Q: The residue that stands out at this site is a tryptophan on a strand of the target, a DUF3788 family protein from Phycisphaerales. The target's sequence is: MSQMPQPTHTPWIDRFNTPSIDTLLEQYESHALTLAQNALKGLTEIVETEPAIEWKGLPWRWTCVYRAEGEPEPCVYLIPTPDWPSIAMPVPASVVEELLAKRSSSRYIKETLLHACQVGHIRWAEWSIQGRAQLSDVLGLAQGIINGQPV
The starting binder, 81 residues long, is: NEPYTPTEQEIKDLVKNHRKNLPESLSGVTDEEIRDAILALLPYSIKQLRIESGNPEYEFTKEIFPPFIMFLKKNIVKKLQ

Predicted complex (target, then binder):
Amino acid sequence: MSQMPQPTHTPWIDRFNTPSIDTLLEQYESHALTLAQNALKGLTEIVETEPAIEWKGLPWRWTCVYRAEGEPEPCVYLIPTPDWPSIAMPVPASVVEELLAKRSSSRYIKETLLHACQVGHIRWAEWSIQGRAQLSDVLGLAQGIINGQPV
Amino acid sequence: NEPYTPTEQEIKDLVKNHRKNLPESLSGVTDEEIRDAILALLPYSIKQLRIESGNPEYEFTKEIFPPFIMFLKKNIVKKLQ
């Protein structure tokens, strides 16, 4: 008996069918799913708006895009990349300088920012979230940048 | 959703940033070679992708520039090799 392989539907890459948030997160196994759900909840609380699901081309494809109320430019992105969720955000160069000067700043955060590509006055950073401590560090940075608190 | 091409200053910034992150084996690469690699990887040649994909609505826009910065970060060394 020969069974034909069934097509694998991957909502994240399907440009023509806008997925729900729940559909995007269904790809994750339990630990990664918990991290993605916590990231979604944490970012929604920080920005105080619901994300929009937008097609962002390569490599982000369908992405949860957060804009603070009244602001046209996105402030943070939750990207449902395969295996582990990713968070990306524009970080002002002045904030990078402050973080690098602080002895107490997270090494995980600082190492990414040191290598982040700077265009104009913005460092474009992306983190693959694989643990609760990593998520906590990134959410702390997002809170500081978005709500104007010292990091 | 208007078509977008990165500005000359944005390209200069990208060249500067990628140069500092190149492996030593590529230390001899010129700024012009880095610029050419960036431009070869940017989707302003989206016309070819439209033909290959069969999707005439494929557009490079300002809103997809941030993810393409990440795409460049992942691919530029391979392009220069």
What surrounds that tryptophan, W124, in the starting design, and what kind of evidence is this?

A: W124 offers a broad aromatic surface, with the target's W60 also in reach. The binder's helix 3 lays P66 and M70 against both, and I69 against W124. Polar contacts lie further out: the binder's E63 pairs with the target's K56, while D13 and N17 on helix 1 hydrogen-bond to the target's backbone at G120 and Q118. Structures and outcomes here are computed, not measured: each shift in binding reflects how favorably a structure prediction model rates that variant's interface. Whether any of these designs really binds is unknown.

Q: Take the binder's E63 on helix 3, which faces the target's K56. What does the mutant E63D do?

A: It is predicted to be tolerated, with binding about level, so the working design keeps E63. The glutamate forms a salt bridge with K56, adds a hydrogen bond from its own backbone to K56, and has the like-charged E54 of the target nearby. D63 retains only the salt bridge. Probably the shorter acid suffices because it still sets a negative charge against the lysine.

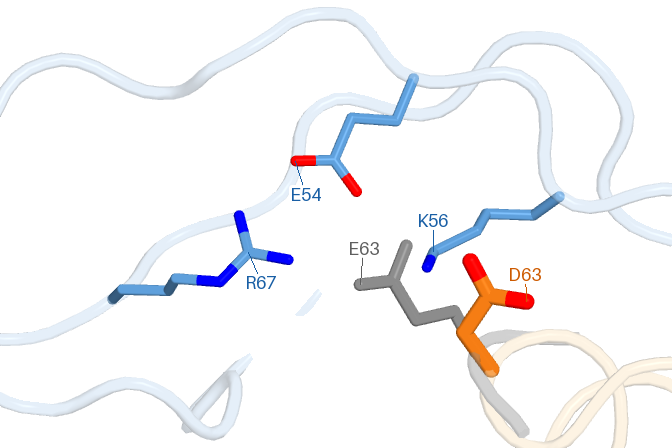
Close-up of E63D, with the old side chain in gray, the new one in orange and the target's E54, K56 and R67 in blue. Dashes in these pictures mark polar contacts in a single prediction; a bond that most other predictions lack is treated as absent in the text.

Q: What if that acid is removed, in the mutant E57Q/E63A? E57 sits in a loop of the binder.

A: This pair is predicted to be strongly damaging, and neither substitution is kept. E57 had no steady contact with the target, whereas E63 had its salt bridge to K56. The model finds no reliable placement for the mutant, so its new contacts can't be read. Alanine can't offer K56 a charge, which may contribute, but the two substitutions came together and the loss can't be assigned to either.

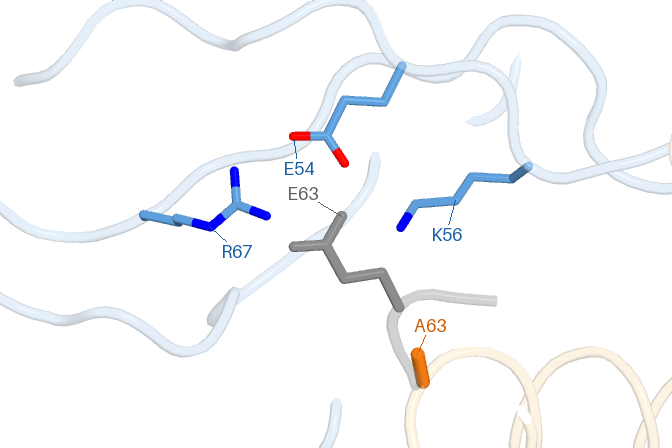
Close-up of E63A beside the target's E54, K56 and R67.

Q: At the far end of helix 3, the binder's K73 hydrogen-bonds to the target's backbone at H115. What does K73M do?

A: Predicted binding is essentially unchanged, and K73 stays in the working design. M73 gives up the hydrogen bond and only grazes the target's H115, A116 and C117. Elsewhere, the binder's N21 gains a hydrogen bond to the backbone of H115 and E52 settles against W55, while Y58 leaves R15. Those gains may offset the lost bond.

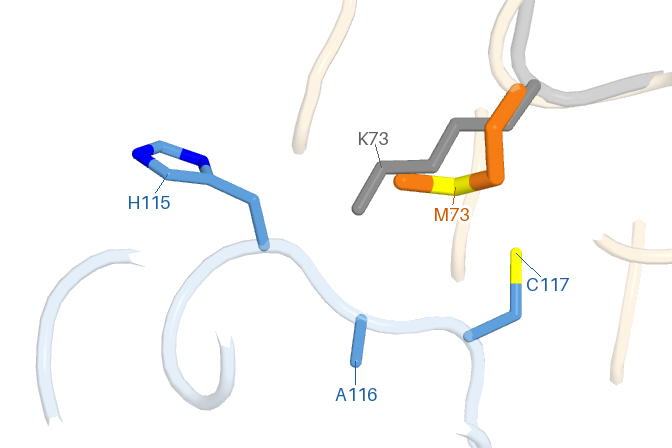
Close-up of K73M near the target's H115, A116 and C117.

Q: On helix 1, the binder's D13 touches the target's V119 and hydrogen-bonds to the backbone of G120, and K20 lies near the like-charged R123. What about D13N/K20Q?

A: The mutant is expected to be a far weaker binder, so both original residues remain. No dependable pose emerges, and the fate of the G120 bond is unknown. Asparagine is close to aspartate in size but lacks its negative charge, which might matter here. Still, K20 changed too, and nothing separates the two effects.

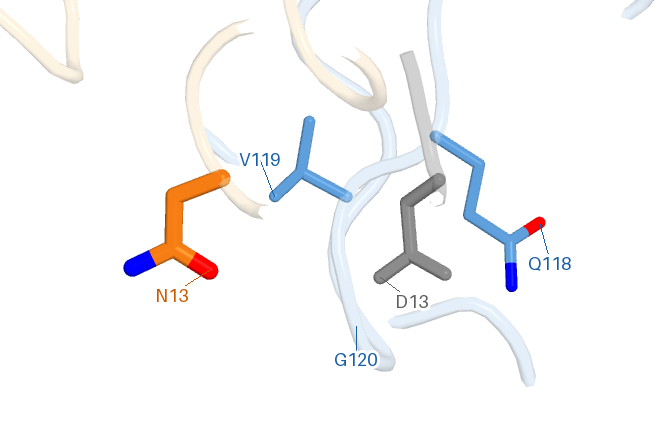
Close-up of D13N, laid onto the earlier design's pose, with the target's Q118, V119 and G120.

Q: E10, one helical turn before D13, rests against the target's V119. What happens in E10V/E63Q?

A: Predicted binding is much weaker, and the working design is unchanged. The complex is no longer placed with confidence, so there are no new contacts to compare. Q63 is similar in size to glutamate but uncharged, so it can't form the salt bridge to K56. That is a plausible cost, though E10V may be responsible for some or all of the loss.

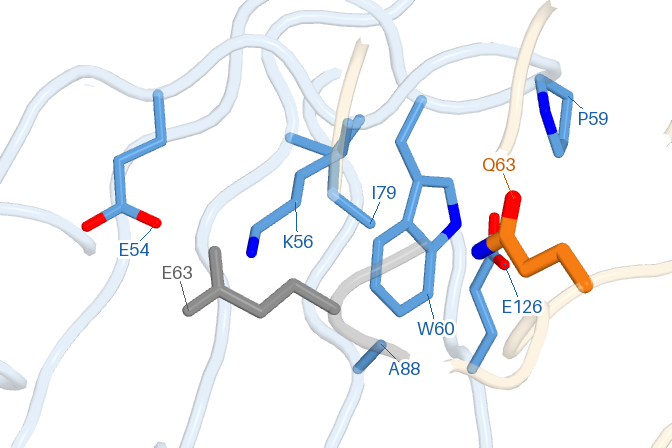
Close-up of E63Q, laid onto the earlier design's pose, with the target's E54, K56, P59, W60, I79, A88 and E126.

Q: The binder's F71, on helix 3, lies at the edge of the target's L58 and P59. What does F71R do?

A: It is predicted to be strongly damaging, and F71 is retained. The phenylalanine makes only glancing contact with L58 and P59, yet with arginine the model loses a trustworthy pose altogether. This is a single substitution, so the predicted loss belongs to it. The likely reason is polarity: a charged side chain replaces an aromatic one beside two apolar residues.

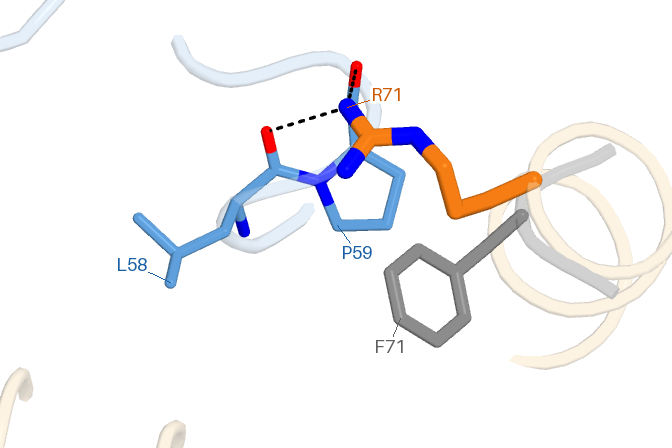
Close-up of F71R next to the target's L58 and P59.

Q: Back at position 73, what does an aromatic residue do, in K73Y?

A: It is expected to be a weaker binder, by a plain margin, so the lysine stays. K73's hydrogen bond to the backbone of H115 was the contact at stake, and the mutant's own contacts are too uncertain to read. Loss of the lysine's charge is an unlikely cause on its own, since K73M was tolerated. The bulky ring of tyrosine may be what fits poorly.

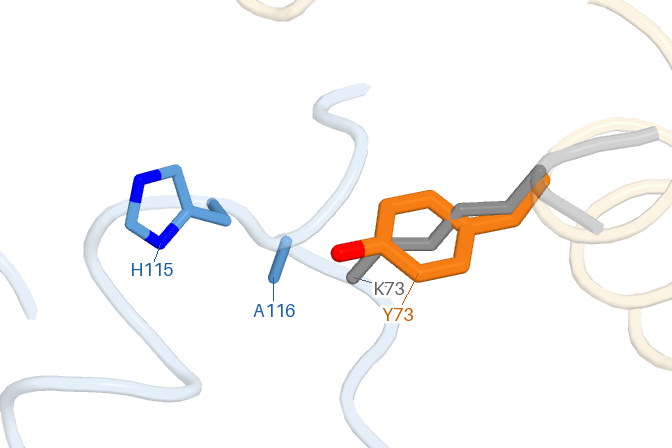
Close-up of K73Y near the target's H115 and A116.

Q: On helix 1, the binder's N17 touches the target's C117 and Q118 and hydrogen-bonds to the backbone of Q118. What does N17S do?

A: Predicted binding is far stronger, and S17 enters the working design. Serine keeps the contact with C117 and the hydrogen bond to the Q118 backbone, giving up only the packing against Q118. Perhaps the smaller polar side chain lets the surfaces settle better. N21 now bonds to the backbone of H115 and packs on that residue, E52 reaches W55, and Y58 leaves R15. Much of that rearrangement also appeared with K73M without any predicted gain, so it can't be the whole explanation.

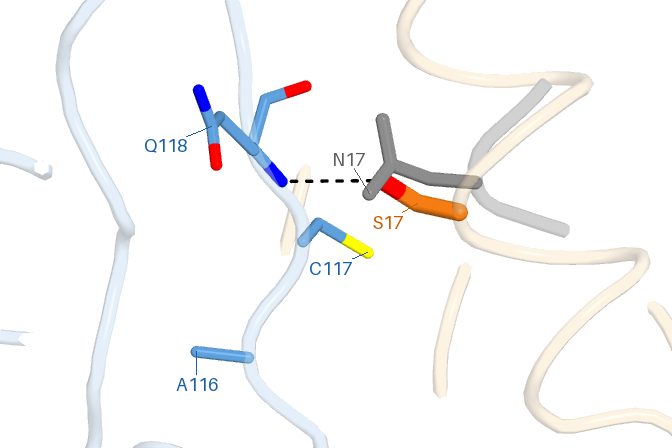
Close-up of N17S beside the target's A116, C117 and Q118.

Q: Now S17N/E24P, which puts asparagine back at 17 and a proline in a binder loop. How does it compare with the working design?

A: The mutant is expected to be a much weaker binder, and S17 and E24 stay. N17 regains its contact with Q118 and keeps the backbone hydrogen bond there. Meanwhile the binder loses N21's hydrogen bond to H115, Q48's contact with L58 and a bond from S53's backbone to R15. Position 24 has no steady target contact either way. S17N alone would restore the starting design, already predicted to be far weaker, so the reversal can account for a large loss; what E24P adds is unclear.

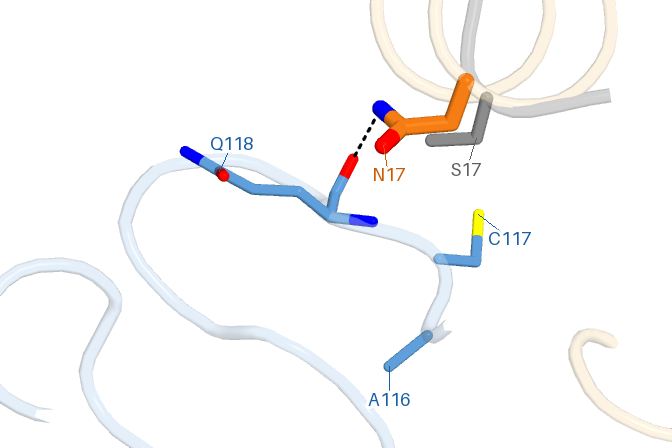
Close-up of S17N with the target's A116, C117 and Q118.

Q: With S17 in place, the binder's K73 rests against the target's C117. What does K73M do in this setting?

A: It is again predicted to be tolerated, with no meaningful change, and K73 is kept. M73 rests against C117 just as the lysine did. Both side chains are long and flexible with an apolar stretch, which may be all that this contact uses.

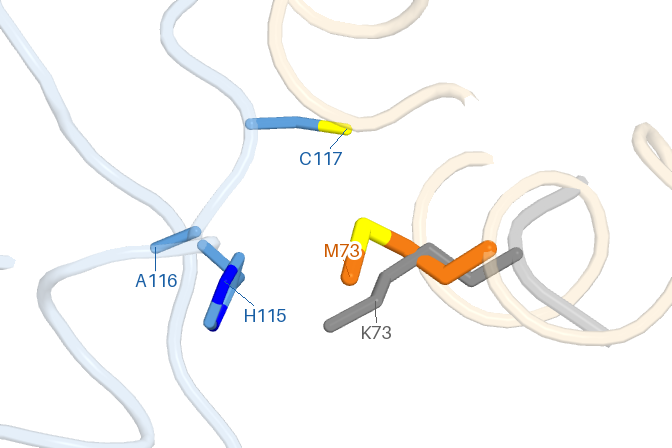
Close-up of K73M near the target's H115, A116 and C117.

Q: What about L49I/P66A? The binder's L49, on helix 2, meets the target's G57, and P66 lies against W60 and W124.

A: This pair is predicted to be strongly damaging, and neither substitution is carried forward. The mutant has no confident placement, so the contacts that replace the old ones are unknown. Alanine offers the two tryptophans less apolar surface than proline, a reasonable suspicion for part of the loss. L49I was not tested apart from it, so the blame stays shared.

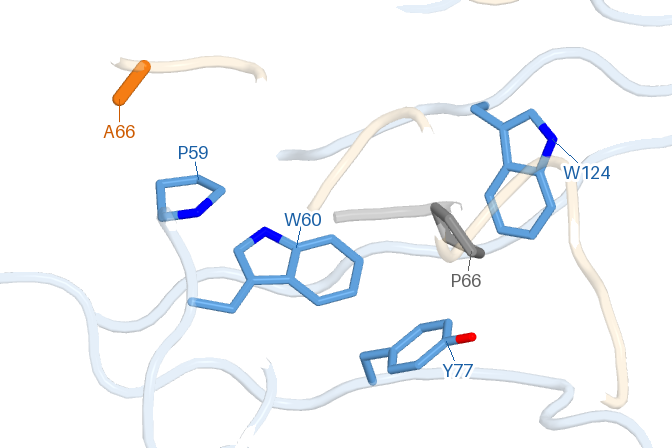
Close-up of P66A, laid onto the earlier design's pose, with the target's P59, W60, Y77 and W124.

Q: The binder's Q48, on helix 2, packs against the target's L58. What does Q48E do?

A: Predicted binding is much weaker, so glutamine remains. The model can't settle the complex, and whether E48 still meets L58 can't be told. Glutamate is nearly the same size but brings a negative charge next to an apolar leucine, which could be unfavorable. That seems a small cause for so large an effect, and the contacts don't explain the rest.

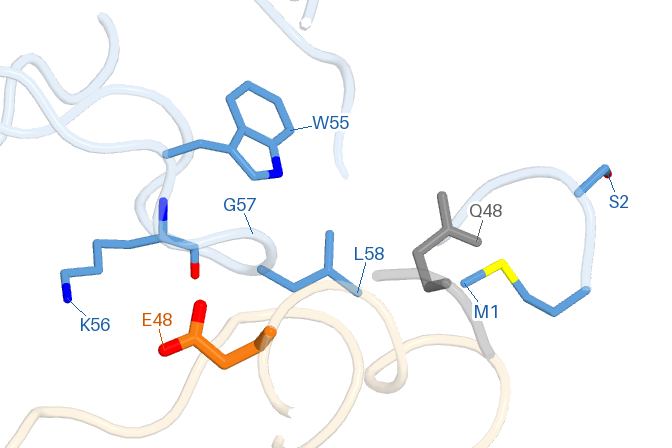
Close-up of Q48E, laid onto the earlier design's pose, with the target's M1, S2, W55, K56, G57 and L58.

Q: Next is H18L/I64Y. The binder's H18, on helix 1, touches the target's C117; I64, on helix 3, has no steady contact in the working design.

A: The mutant is expected to be a stronger binder, by a plain margin, and both substitutions join the working design. L18 still packs on C117, now with an apolar side chain. Y64 reaches the target's W55, K56 and G57, while S53 loses its backbone hydrogen bond to R15. The tyrosine's added aromatic contact is an appealing reason, but the two changes arrived together, so the credit can't be divided.

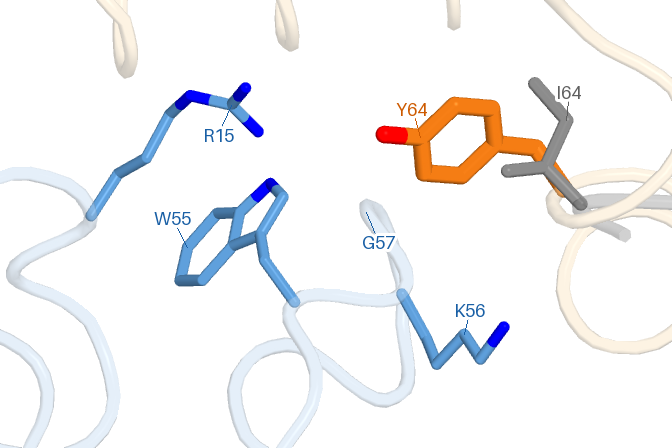
Close-up of I64Y with the target's R15, W55, K56 and G57.

Q: Beside the new Y64 sits the binder's E63, still paired with the target's K56. What does E63Y do?

A: It is predicted to be damaging, to a plain rather than large degree, and E63 stays. The salt bridge to K56 disappears; Y63 instead has a hydrogen bond from its backbone to K56. The binder's K62 gains a salt bridge with the target's E73, but Y64 loses W55. Tyrosine has no negative charge to offer K56, probably part of the cost.

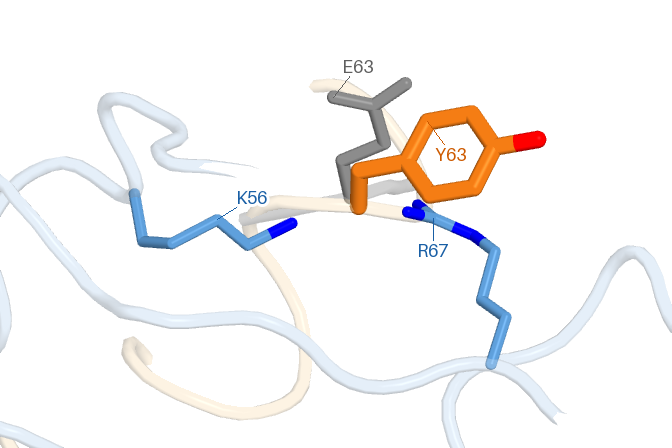
Close-up of E63Y beside the target's K56 and R67.

Q: The binder's K20 still lies near the target's R123, positive beside positive. What does K20I do?

A: Predicted binding hardly moves, and K20 stays. Isoleucine removes the like-charge proximity but makes no steady contact of its own. The repulsion was perhaps too weak to matter, with nothing gained in its place.

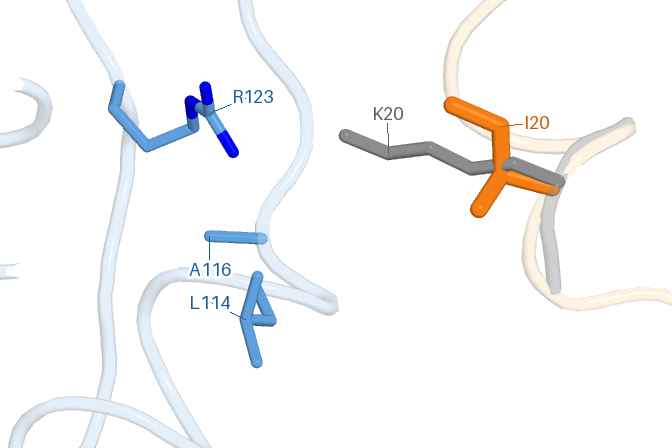
Close-up of K20I near the target's L114, A116 and R123.

Q: On helix 2, the binder's S45 has no steady target contact. What does S45I do?

A: The substitution is predicted to be advantageous, by a plain margin, and I45 enters the working design. It only skims the target's L58, a modest apolar match that may help. Elsewhere, F71 gains P59, and K73 swaps its hydrogen bond to the H115 backbone for packing on H115. Y64 loses G57 and M70 loses P59. With gains and losses so mixed, the contacts don't fully explain the improvement.

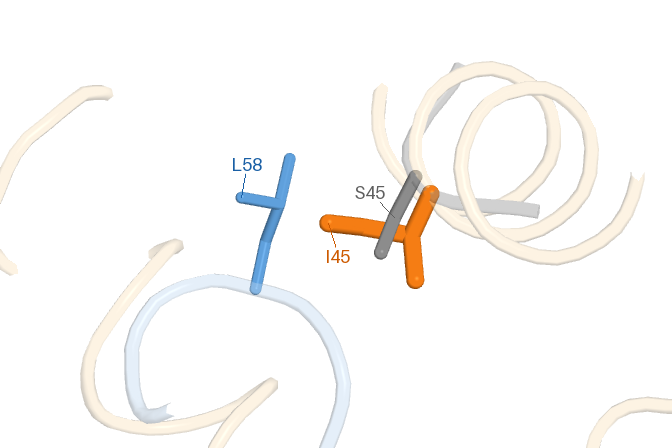
Close-up of S45I with the target's L58.

Q: Two positions along, the binder's K47 also lacks steady contact with the target. What does K47Q do?

A: It is predicted to be neutral, and K47 is kept. Q47 touches nothing steadily either. The one listed difference is at E63, whose salt bridge with K56 is absent in this mutant. Predicted binding holds regardless, so that bridge is evidently not indispensable in every context.

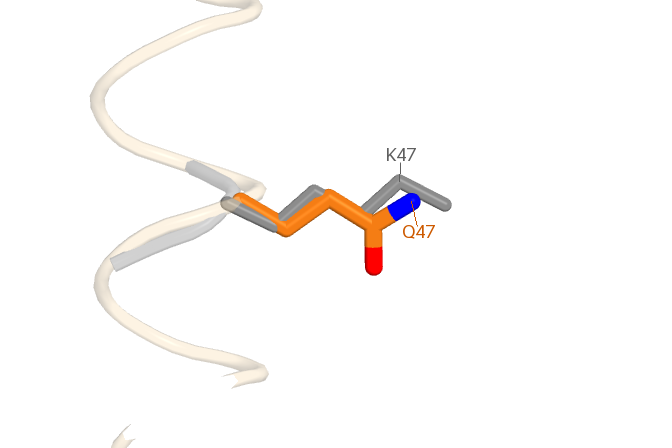
Close-up of K47Q, where no target residue lies close enough to be drawn.

Q: The binder's E52, on helix 2, packs against the target's R15 and W55. What does E52M do?

A: The change is expected to make little difference, and E52 remains. M52 keeps R15 and W55 and adds L58. Methionine suits apolar neighbors but gives up a negative charge near R15, so the two effects may roughly cancel.

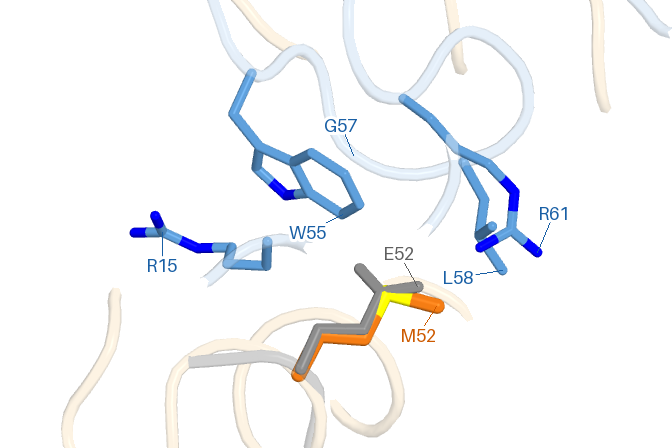
Close-up of E52M with the target's R15, W55, G57, L58 and R61.

Q: And Q48E/E52D, which puts an acid at 48 and shortens the one at 52?

A: Predicted binding is about the same, so the working design keeps Q48 and E52. E48 still packs on L58. D52 keeps R15 and W55 and adds a salt bridge with R15 and a hydrogen bond to W55. Q48E was strongly damaging in the earlier working design but is tolerated here. The new D52 contacts may compensate, or the changed background may; the predictions don't separate these.

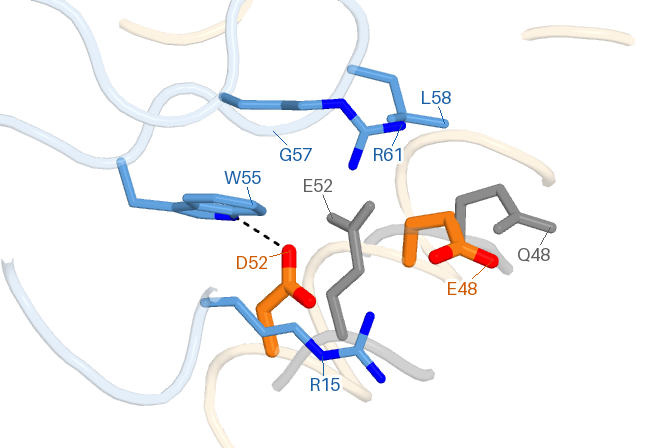
Close-up of E52D and Q48E with the target's R15, W55, G57, L58 and R61.

Q: Which design stands as the best, and what does it carry?

A: The best is the working design with N17S, H18L, I64Y and S45I, predicted to bind far more strongly than the start. Its sequence is: NEPYTPTEQEIKDLVKSLRKNLPESLSGVTDEEIRDAILALLPYIIKQLRIESGNPEYEFTKEYFPPFIMFLKKNIVKKLQ

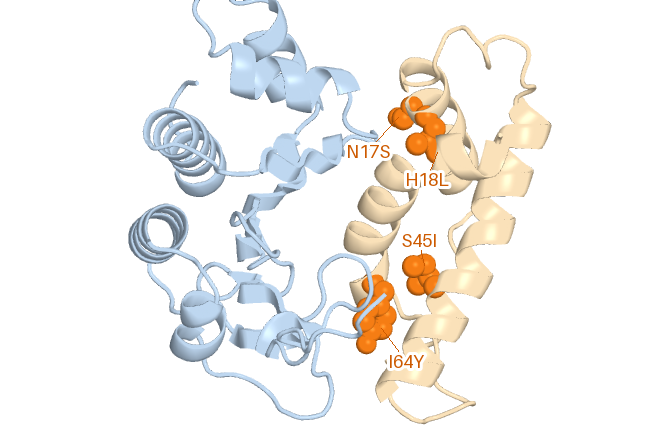
The whole final complex, with the target in pale blue, the binder in pale orange and the side chains that differ from the start as orange spheres.

Q: What, then, does this target want from a binder?

A: The predictions favor an apolar helix 3 against W60 and W124, where P66, P67, I69 and M70 do the work. P66A appeared only in a damaging pair, so its own cost is unproven. Position 71 should stay aromatic, or at least avoid arginine. At 63, an acid facing K56 is the safest choice: aspartate is tolerated and tyrosine is damaging, while alanine and glutamine failed only in company. The salt bridge itself can vanish without a predicted penalty.

On helix 1, position 17 favors a small polar serine over asparagine, the clearest single lesson. D13 is worth keeping for its bond to G120's backbone, though its replacement was tested only alongside K20Q. K20 itself can become isoleucine at no predicted cost. Leucine at 18 and tyrosine at 64 are favored as a pair, and isoleucine at 45 is favored alone. Position 73 accepts lysine or methionine, but not tyrosine.

On helix 2, position 52 accepts glutamate or methionine, and aspartate when paired with Q48E. Glutamine is the cautious choice at 48, since glutamate there depends on context. Above all, avoid placing a charge against the apolar surface around L58 and P59 without checking it in the exact design at hand.